The starting design is a 67-residue minibinder modelled against a YtzH-like protein from an unclassified Bacillus. Its first helix lies across the target's helices, with support from the second. All structures and binding outcomes here come from computation, and none has been measured.

Target: MNKHKKESTTYWWIPFCFKIRDSWKGCMKMPLNQQNQMNLLKDILNNHQTDCCGSVSECEQLERLVKSLMINSEVDHNVKNLLQEIYDYSQTGAQTGNLDDHIMSNQQKLSEWVSDIDQYS

Starting design: SPSARILRRPIQLYIARALERIAAEPPDSEVKRRKIAKLLELLEALKKTDDEDEMRRIMREAREVAQ

This is the structural model for those sequences.
């Protein structure tokens, strides 16, 4: 058994992150993170739900956002189950000949997905 | 208004796509962080306004940032 794995789990980044935070207070903004990606995803879903219409480009962005969030280890397992459903919705939407009908037939799911994501956050 | 909704949606999509593209670009630099912060501010302002002239100004600023 390799004991170096346990000894190397001392998180040297913690002092580094703490030191950086103290030095840069007030001015540093974080790069685009998991929460910002989730907010972009919820924006599209809310717009589809509210307006009952959308575009293929929005569905393609949903696909990319879901793929990125699915590989993110910080995303809750229950949210990833919802993301799978949202992925199927977006993929169908990007390829359908009648996107507005697709959006309208998913109105209740659109609302539930956003609400459920907020509950697991 | 219907015309505000029609104008807002494409701008919102543009900003969201720009955020994804810029966030994915290496390396993490101060220029990159400033672009992301500005685009996020523009996105929030876009969602809060119904003024079409402000939406067009937001789009111009977003295009300049995303270049």
């Amino acid at each position: 058994m390799n004991k170096h794995k346990k000894e190397s789990t001392t998180y040297w980044w913690i002092p580094f992150c703490f030191k950086i935070r103290d030095s840069w207070k007030g001015c540093m903004k974080m790069p685009l993170n998991q929460q910002n990606q989730m907010n972009l995803l919820k924006d599209i879903l809310n717009n589809h739900q509210t307006d009952c219409c959308g575009s293929v480009s929005e569905c393609e962005q949903l696909e990319r956002l879901v793929k990125s969030l699915m590989i993110n280890s910080e995303v809750d397992h229950n949210v990833k189950n919802l993301l799978q459903e949202i992925y199927d919705y977006s993929q169908t939407g990007a390829q359908t000949g009648n996107l507005d009908d697709h959006i309208m037939s998913n109105q209740q799911k659109l609302s539930e997905w956003v609400s459920d994501i907020d509950q697991y956050s | 208004s219907p015309s505000a909704r029609i104008l807002r949606r494409p701008i919102q999509l543009y900003i969201a796509r720009a955020l994804e593209r810029i966030a994915a670009e290496p390396p993490d630099s101060e220029v990159k962080r400033r672009k992301i912060a500005k685009l996020l501010e523009l996105l929030e302002a876009l969602k809060k306004t119904d003024d079409e002239d402000e939406m067009r100004r937001i789009m111009r600023e977003a295009r300049e940032v995303a270049q």

At one end of the interface, the binder's Arg5, Arg9 and Lys47 face the target's acidic Asp43, Asp51 and Glu58. Toward the other, the binder's Ala16, Leu19, Ala23 and Ile36 cover a nonpolar patch formed by the target's Pro31, Leu32 and Leu40. Each round mutates the current lead, initially this design, and is judged against it.

What happens with R9I, in the first helix, where arginine forms salt bridges with the target's Asp51 and Glu58, touches Asn47 and hydrogen-bonds to the Cys53 backbone? The mutation is predicted to impair binding severely, and the variant cannot be placed reliably on the target. Isoleucine has no charge or side-chain hydrogen-bond donor, so this acidic site probably loses its anchor.

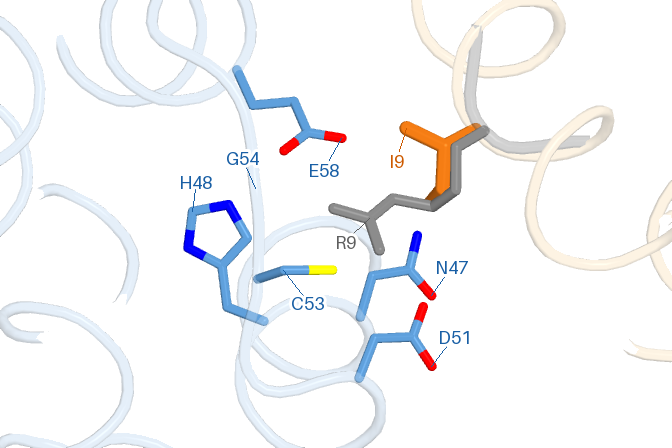
R9I overlaid on the earlier pose, with the old side chain gray, the new one orange, and target residues including Asn47, Asp51, Cys53 and Glu58 blue. Dashes in these pictures mark polar contacts in a single prediction; a bond that most other predictions lack is treated as absent in the text.

How does E30P fare, at the start of the second helix, where glutamate makes no lasting contact with the target? The predicted effect is positive, and this becomes the current lead. Proline makes no lasting contact either, while the binder's Glu20 shifts its packing from the target's Gln61 to Arg64. Proline often suits a helix's first turn and may steady the fold.

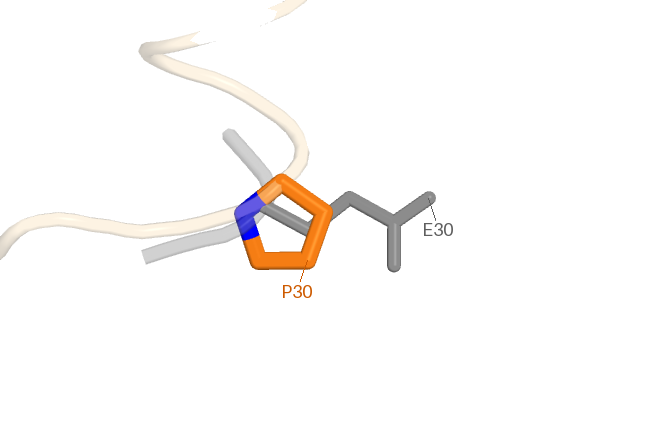
E30P, with no target residue near enough to draw.

What about E20L, replacing a first-helix glutamate that rests against the target's Arg64 and forms a salt bridge with it? This is predicted to diminish binding. Leucine reaches the target's Leu40, Gln61 and Leu65, but the salt bridge goes, as does the hydrogen bond from the binder's Ala16 backbone to Gln61. The nonpolar contact apparently does not repay the polar losses.

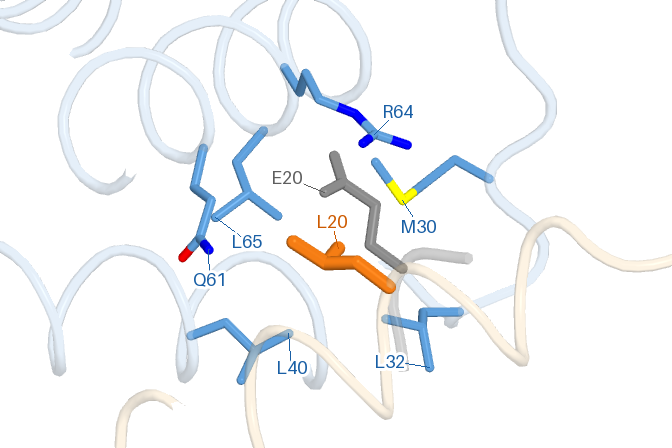
E20L among the target's Leu40, Gln61, Arg64 and Leu65.

And if E20Q replaces that same glutamate beside the target's Arg64? The mutation is predicted to improve binding and is carried forward. Glutamine hydrogen-bonds to the target's Gln61 and the Arg64 backbone, and lies against Arg64 and Leu65. The binder's Leu13 and Ala16 also gain packing. A long polar side chain seems to suit this site even without a charge.

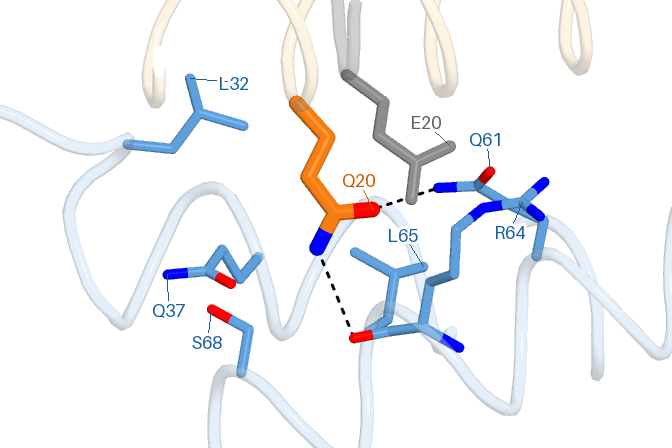
E20Q with the target's Gln61, Arg64 and Leu65.

What does L13Q do in the first helix, where leucine nestles against the target's Ser57, Glu58 and Gln61? Its predicted effect is negative. Glutamine keeps only Glu58, and the binder's Arg17 trades its contact with Gln61 for a hydrogen bond to Ser57. Although these target residues are polar, leucine probably fits better against their carbon atoms.

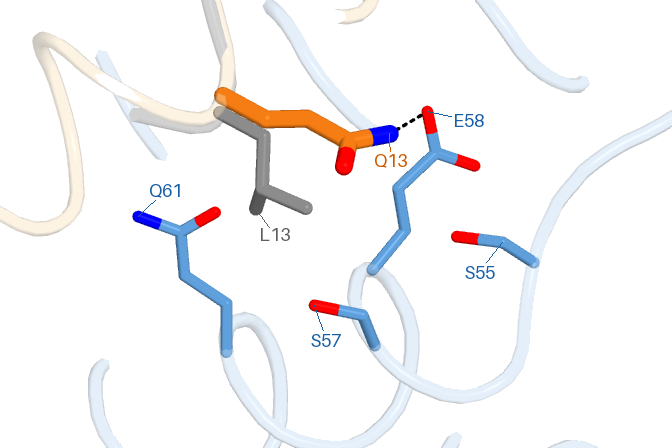
L13Q near the target's Ser57, Glu58 and Gln61.

How does I6M+R17Q play out in the first helix, where Ile6 has no consistent target contact and Arg17 touches the target's Gln61 near the positive Arg64? The pair is predicted to boost binding, and both mutations join the current lead. Met6 also makes no consistent contact, while Gln17 keeps Gln61 without the like-charge encounter. Relief of repulsion is a plausible reason, but neither mutation is tested alone.

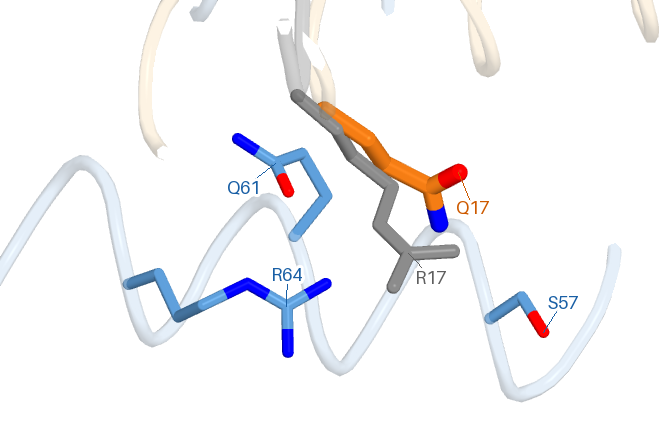
R17Q beside the target's Ser57, Gln61 and Arg64.

What follows from L19M+K47E, when first-helix Leu19 sits against the target's Leu32 and Leu40, and second-helix Lys47 forms a salt bridge with its Asp43? The predicted effect is strongly negative. Methionine keeps the leucine's partners, but Glu47 puts a negative charge beside Asp43, and the binder's Gln20 loses its bond to the Arg64 backbone. Charge repulsion is the likelier cause, though methionine's share cannot be separated.

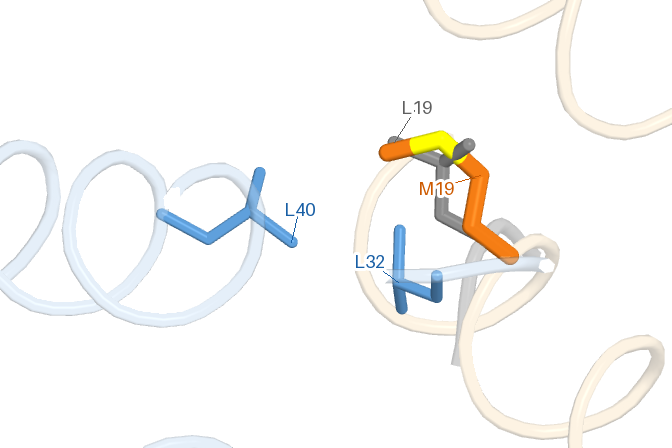
L19M against the target's Leu32 and Leu40.

Where does S29T lead, in the loop before the second helix, where serine has no regular target contact? Predicted binding is essentially unchanged, and the current lead keeps serine. Threonine also stays clear of the target, which presumably explains the tolerance. The binder's Arg5 loses its packing against the target's Asp51 at no evident cost.

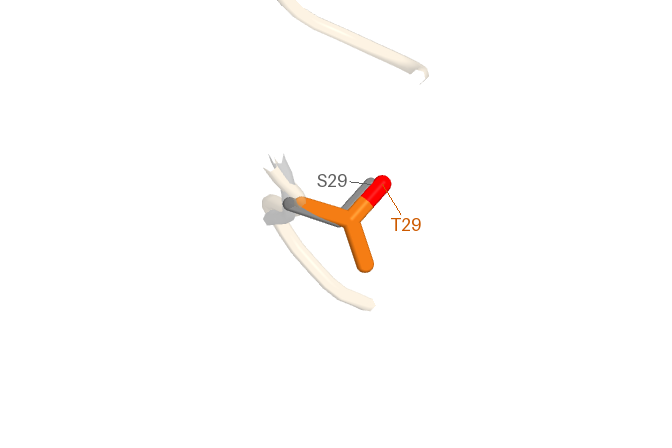
S29T, with the earlier binder overlaid on the new pose and no target residue within drawing range.

What is the effect of K47Y, at the lysine that pairs with the target's Asp43? It is predicted to diminish binding sharply. Tyrosine touches Asp43 and hydrogen-bonds to it, but cannot supply a salt bridge, and the binder's Gln20 slips off the target's Arg64 side chain. Together with the glutamate variant, this suggests that positive charge matters here.

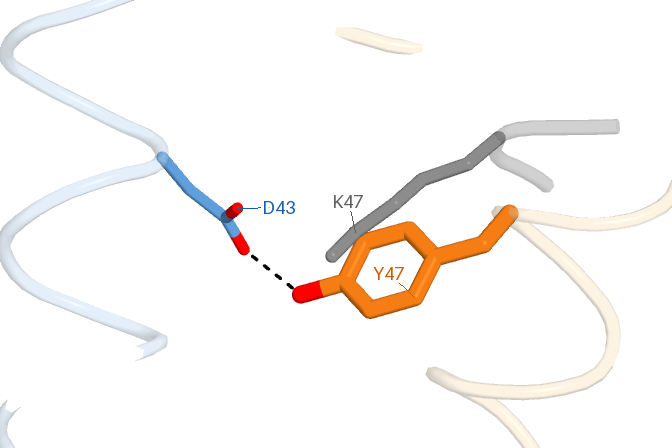
K47Y next to the target's Asp43.

How about Q20D+A23S in the first helix, where Gln20 engages the target's Gln61, Arg64 and Leu65, and Ala23 rests on its Leu32? The combination is predicted to impair binding. Asp20 forms a salt bridge with Arg64 but loses glutamine's hydrogen bonds and packing, while Ser23 only grazes Leu32. Aspartate may be too short, serine too polar, or both.

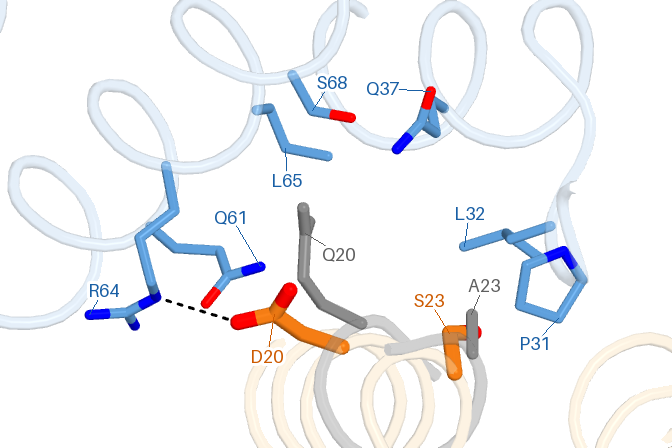
Q20D+A23S with the target's Leu32, Gln61, Arg64 and Leu65.

What comes of Q17G, where glutamine leans against the target's Gln61? The predicted effect is negative, and large. Glycine scarcely reaches Gln61, and the binder's Gln20 loses its hydrogen bond to the Arg64 backbone. Besides removing contact surface, glycine probably loosens the helix that carries most of the interface.

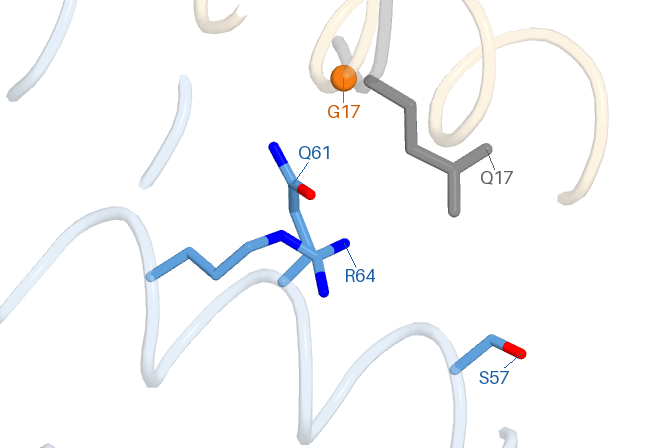
Q17G near the target's Ser57, Gln61 and Arg64.

How does L13V compare, at the leucine spanning the target's Ser57, Glu58 and Gln61? It is predicted to impair binding greatly. Valine touches only Glu58, and the binder's Gln17 and Gln20 lose contacts too. Since glutamine also fares worse here, leucine's combination of reach and nonpolar shape seems to count. Valine is shorter and less comfortable in a helix.

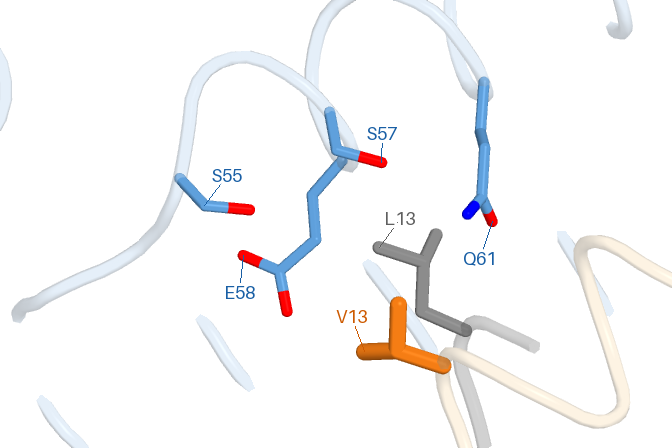
L13V facing the target's Ser57, Glu58 and Gln61.

What happens with R9K+Q12F, where Arg9 engages the target's Asn47, Asp51, Cys53 and Glu58, and Gln12, a helical turn away, hydrogen-bonds to Asn47? The pair is predicted to diminish binding substantially, and the binder shifts on the target. Lys9 keeps its links to Glu58 and the Cys53 backbone but loses Asp51. Phe12 gives up Asn47 for contact with the target's Asp43 and Ile44. Lysine may lack arginine's broad hydrogen-bonding head, or the ring may displace the helix; this round cannot tell which.

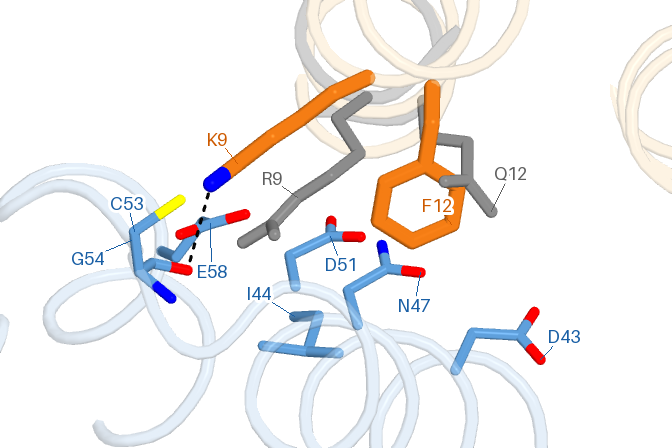
R9K+Q12F among the target's Asp43, Ile44, Asn47, Asp51, Cys53 and Glu58.

What about Q20V, at the glutamine that hydrogen-bonds to the target's Gln61 and Arg64 backbone and touches Leu65? The predicted effect is heavily negative. Valine contacts all of these residues but makes no side-chain hydrogen bonds. The binder changes position, and its Leu13 loses the target's Ser57 and Gln61. A short, branched, nonpolar side chain apparently cannot hold the same arrangement.

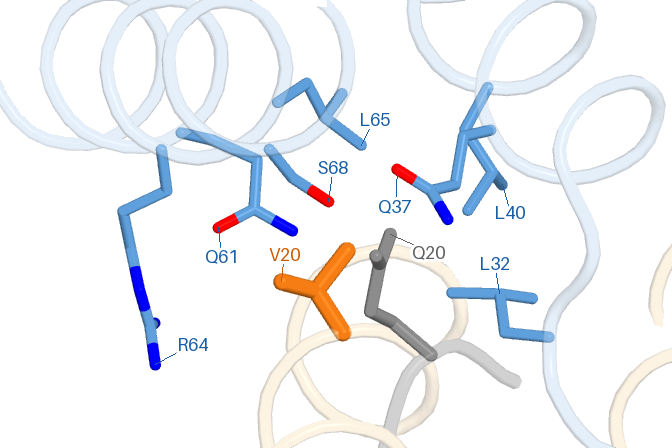
Q20V beside the target's Gln61, Arg64 and Leu65.

How does A23V turn out, where alanine meets the target's Leu32? It is predicted to impair binding markedly. Despite being larger, valine makes no persistent target contact, although the binder's Ala16 gains one with the target's Gln61. The branched side chain may not fit where alanine's methyl group sits, but the contacts do not fully explain so large an effect.

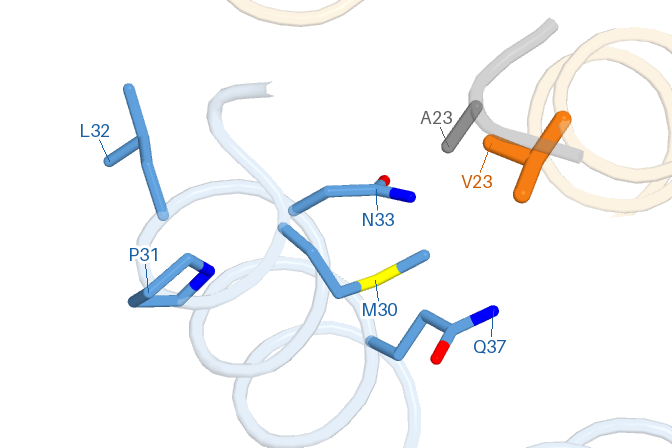
A23V near the target's Pro31, Leu32 and Gln37.

What does Q20L do, this time putting leucine in place of the glutamine that engages the target's Gln61, Arg64 and Leu65? The mutation is predicted to diminish binding steeply. Leucine touches Gln61 and Leu65 but loses Arg64 and the hydrogen bonds. Farther away, the binder's Arg5 loses its salt bridge with the target's Asp51. As with valine, nonpolar packing seems a poor substitute for a polar tip.

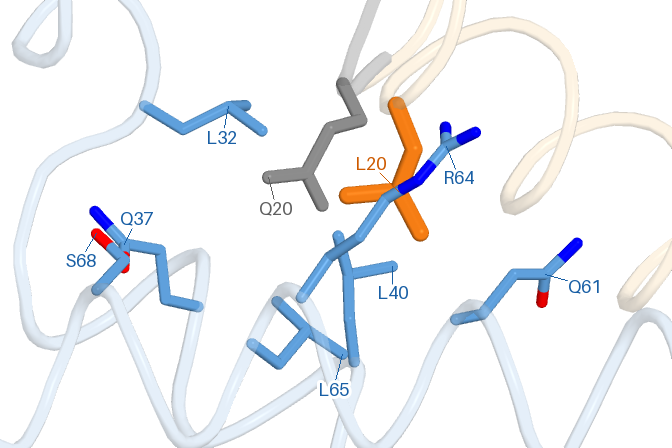
Q20L with the target's Gln61, Arg64 and Leu65.

And what of L43V, in the second helix, where leucine only brushes the target's Leu40 and Asp43? It is predicted to improve binding and enters the current lead. Valine's contact is just as faint. The binder's Ala16 gains contact with the target's Gln61, while Gln17 loses it, Arg5 loses packing against Asp51, and Gln20 loses its bond to the Arg64 backbone. These contacts do not account for the gain.

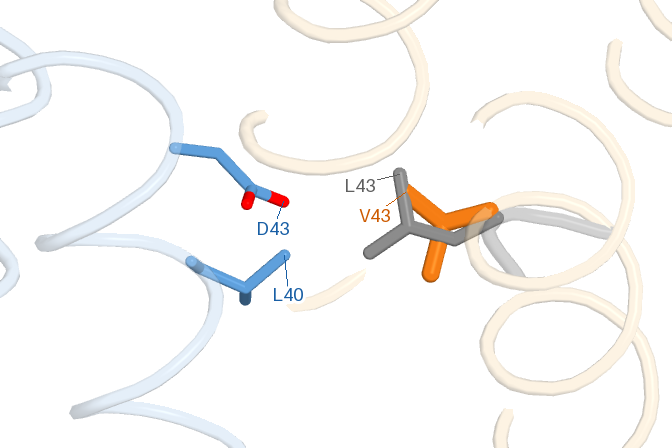
L43V near the target's Leu40 and Asp43, with the earlier binder overlaid on the new pose.

The best design overall carries I6M+R17Q+E20Q+E30P+L43V. Its interface is modelled with confidence, and it is predicted to bind far better than the starting design.

Final design: SPSARMLRRPIQLYIAQALQRIAAEPPDSPVKRRKIAKLLELVEALKKTDDEDEMRRIMREAREVAQ

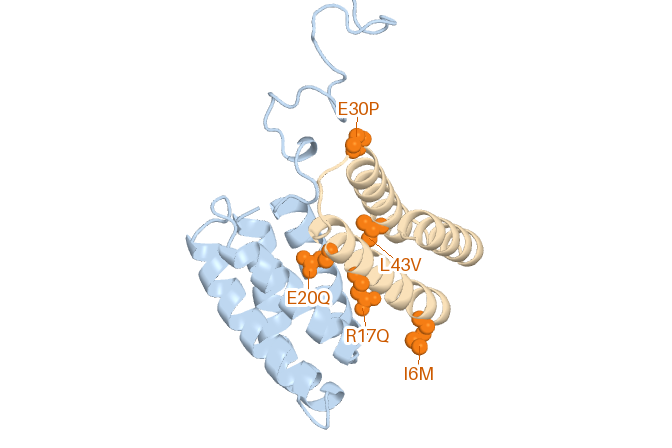
The final complex, with the target pale blue, the binder pale orange and side chains that differ from the start as orange spheres.

What, then, does this target want from a binder? The predictions favor positive charge opposite its acidic residues: Arg9 spanning the target's Asp51 and Glu58 and bonding to the Cys53 backbone, Arg5 at Asp51, and Lys47 at Asp43. Beside them, the binder's Gln12 hydrogen-bonds to the target's Asn47.

Farther along the first helix, they favor leucine at position 13 and long, neutral, polar side chains near the target's Gln61 and Arg64. The evidence is strongest for Gln20, although its hydrogen bonds are absent from the final model, where it rests against Arg64 and Leu65. The binder's Ala16, Leu19, Ala23, Ile36 and Leu40 cover the target's nonpolar patch, with small alanine preferred at 23. Pro30 and Val43 are also favored, perhaps through effects on the binder's own shape.

The predictions argue against removing the positive charge at binder position 9 or 47, and against glutamine or valine at 13, glycine at 17, leucine or valine at 20, and valine at 23.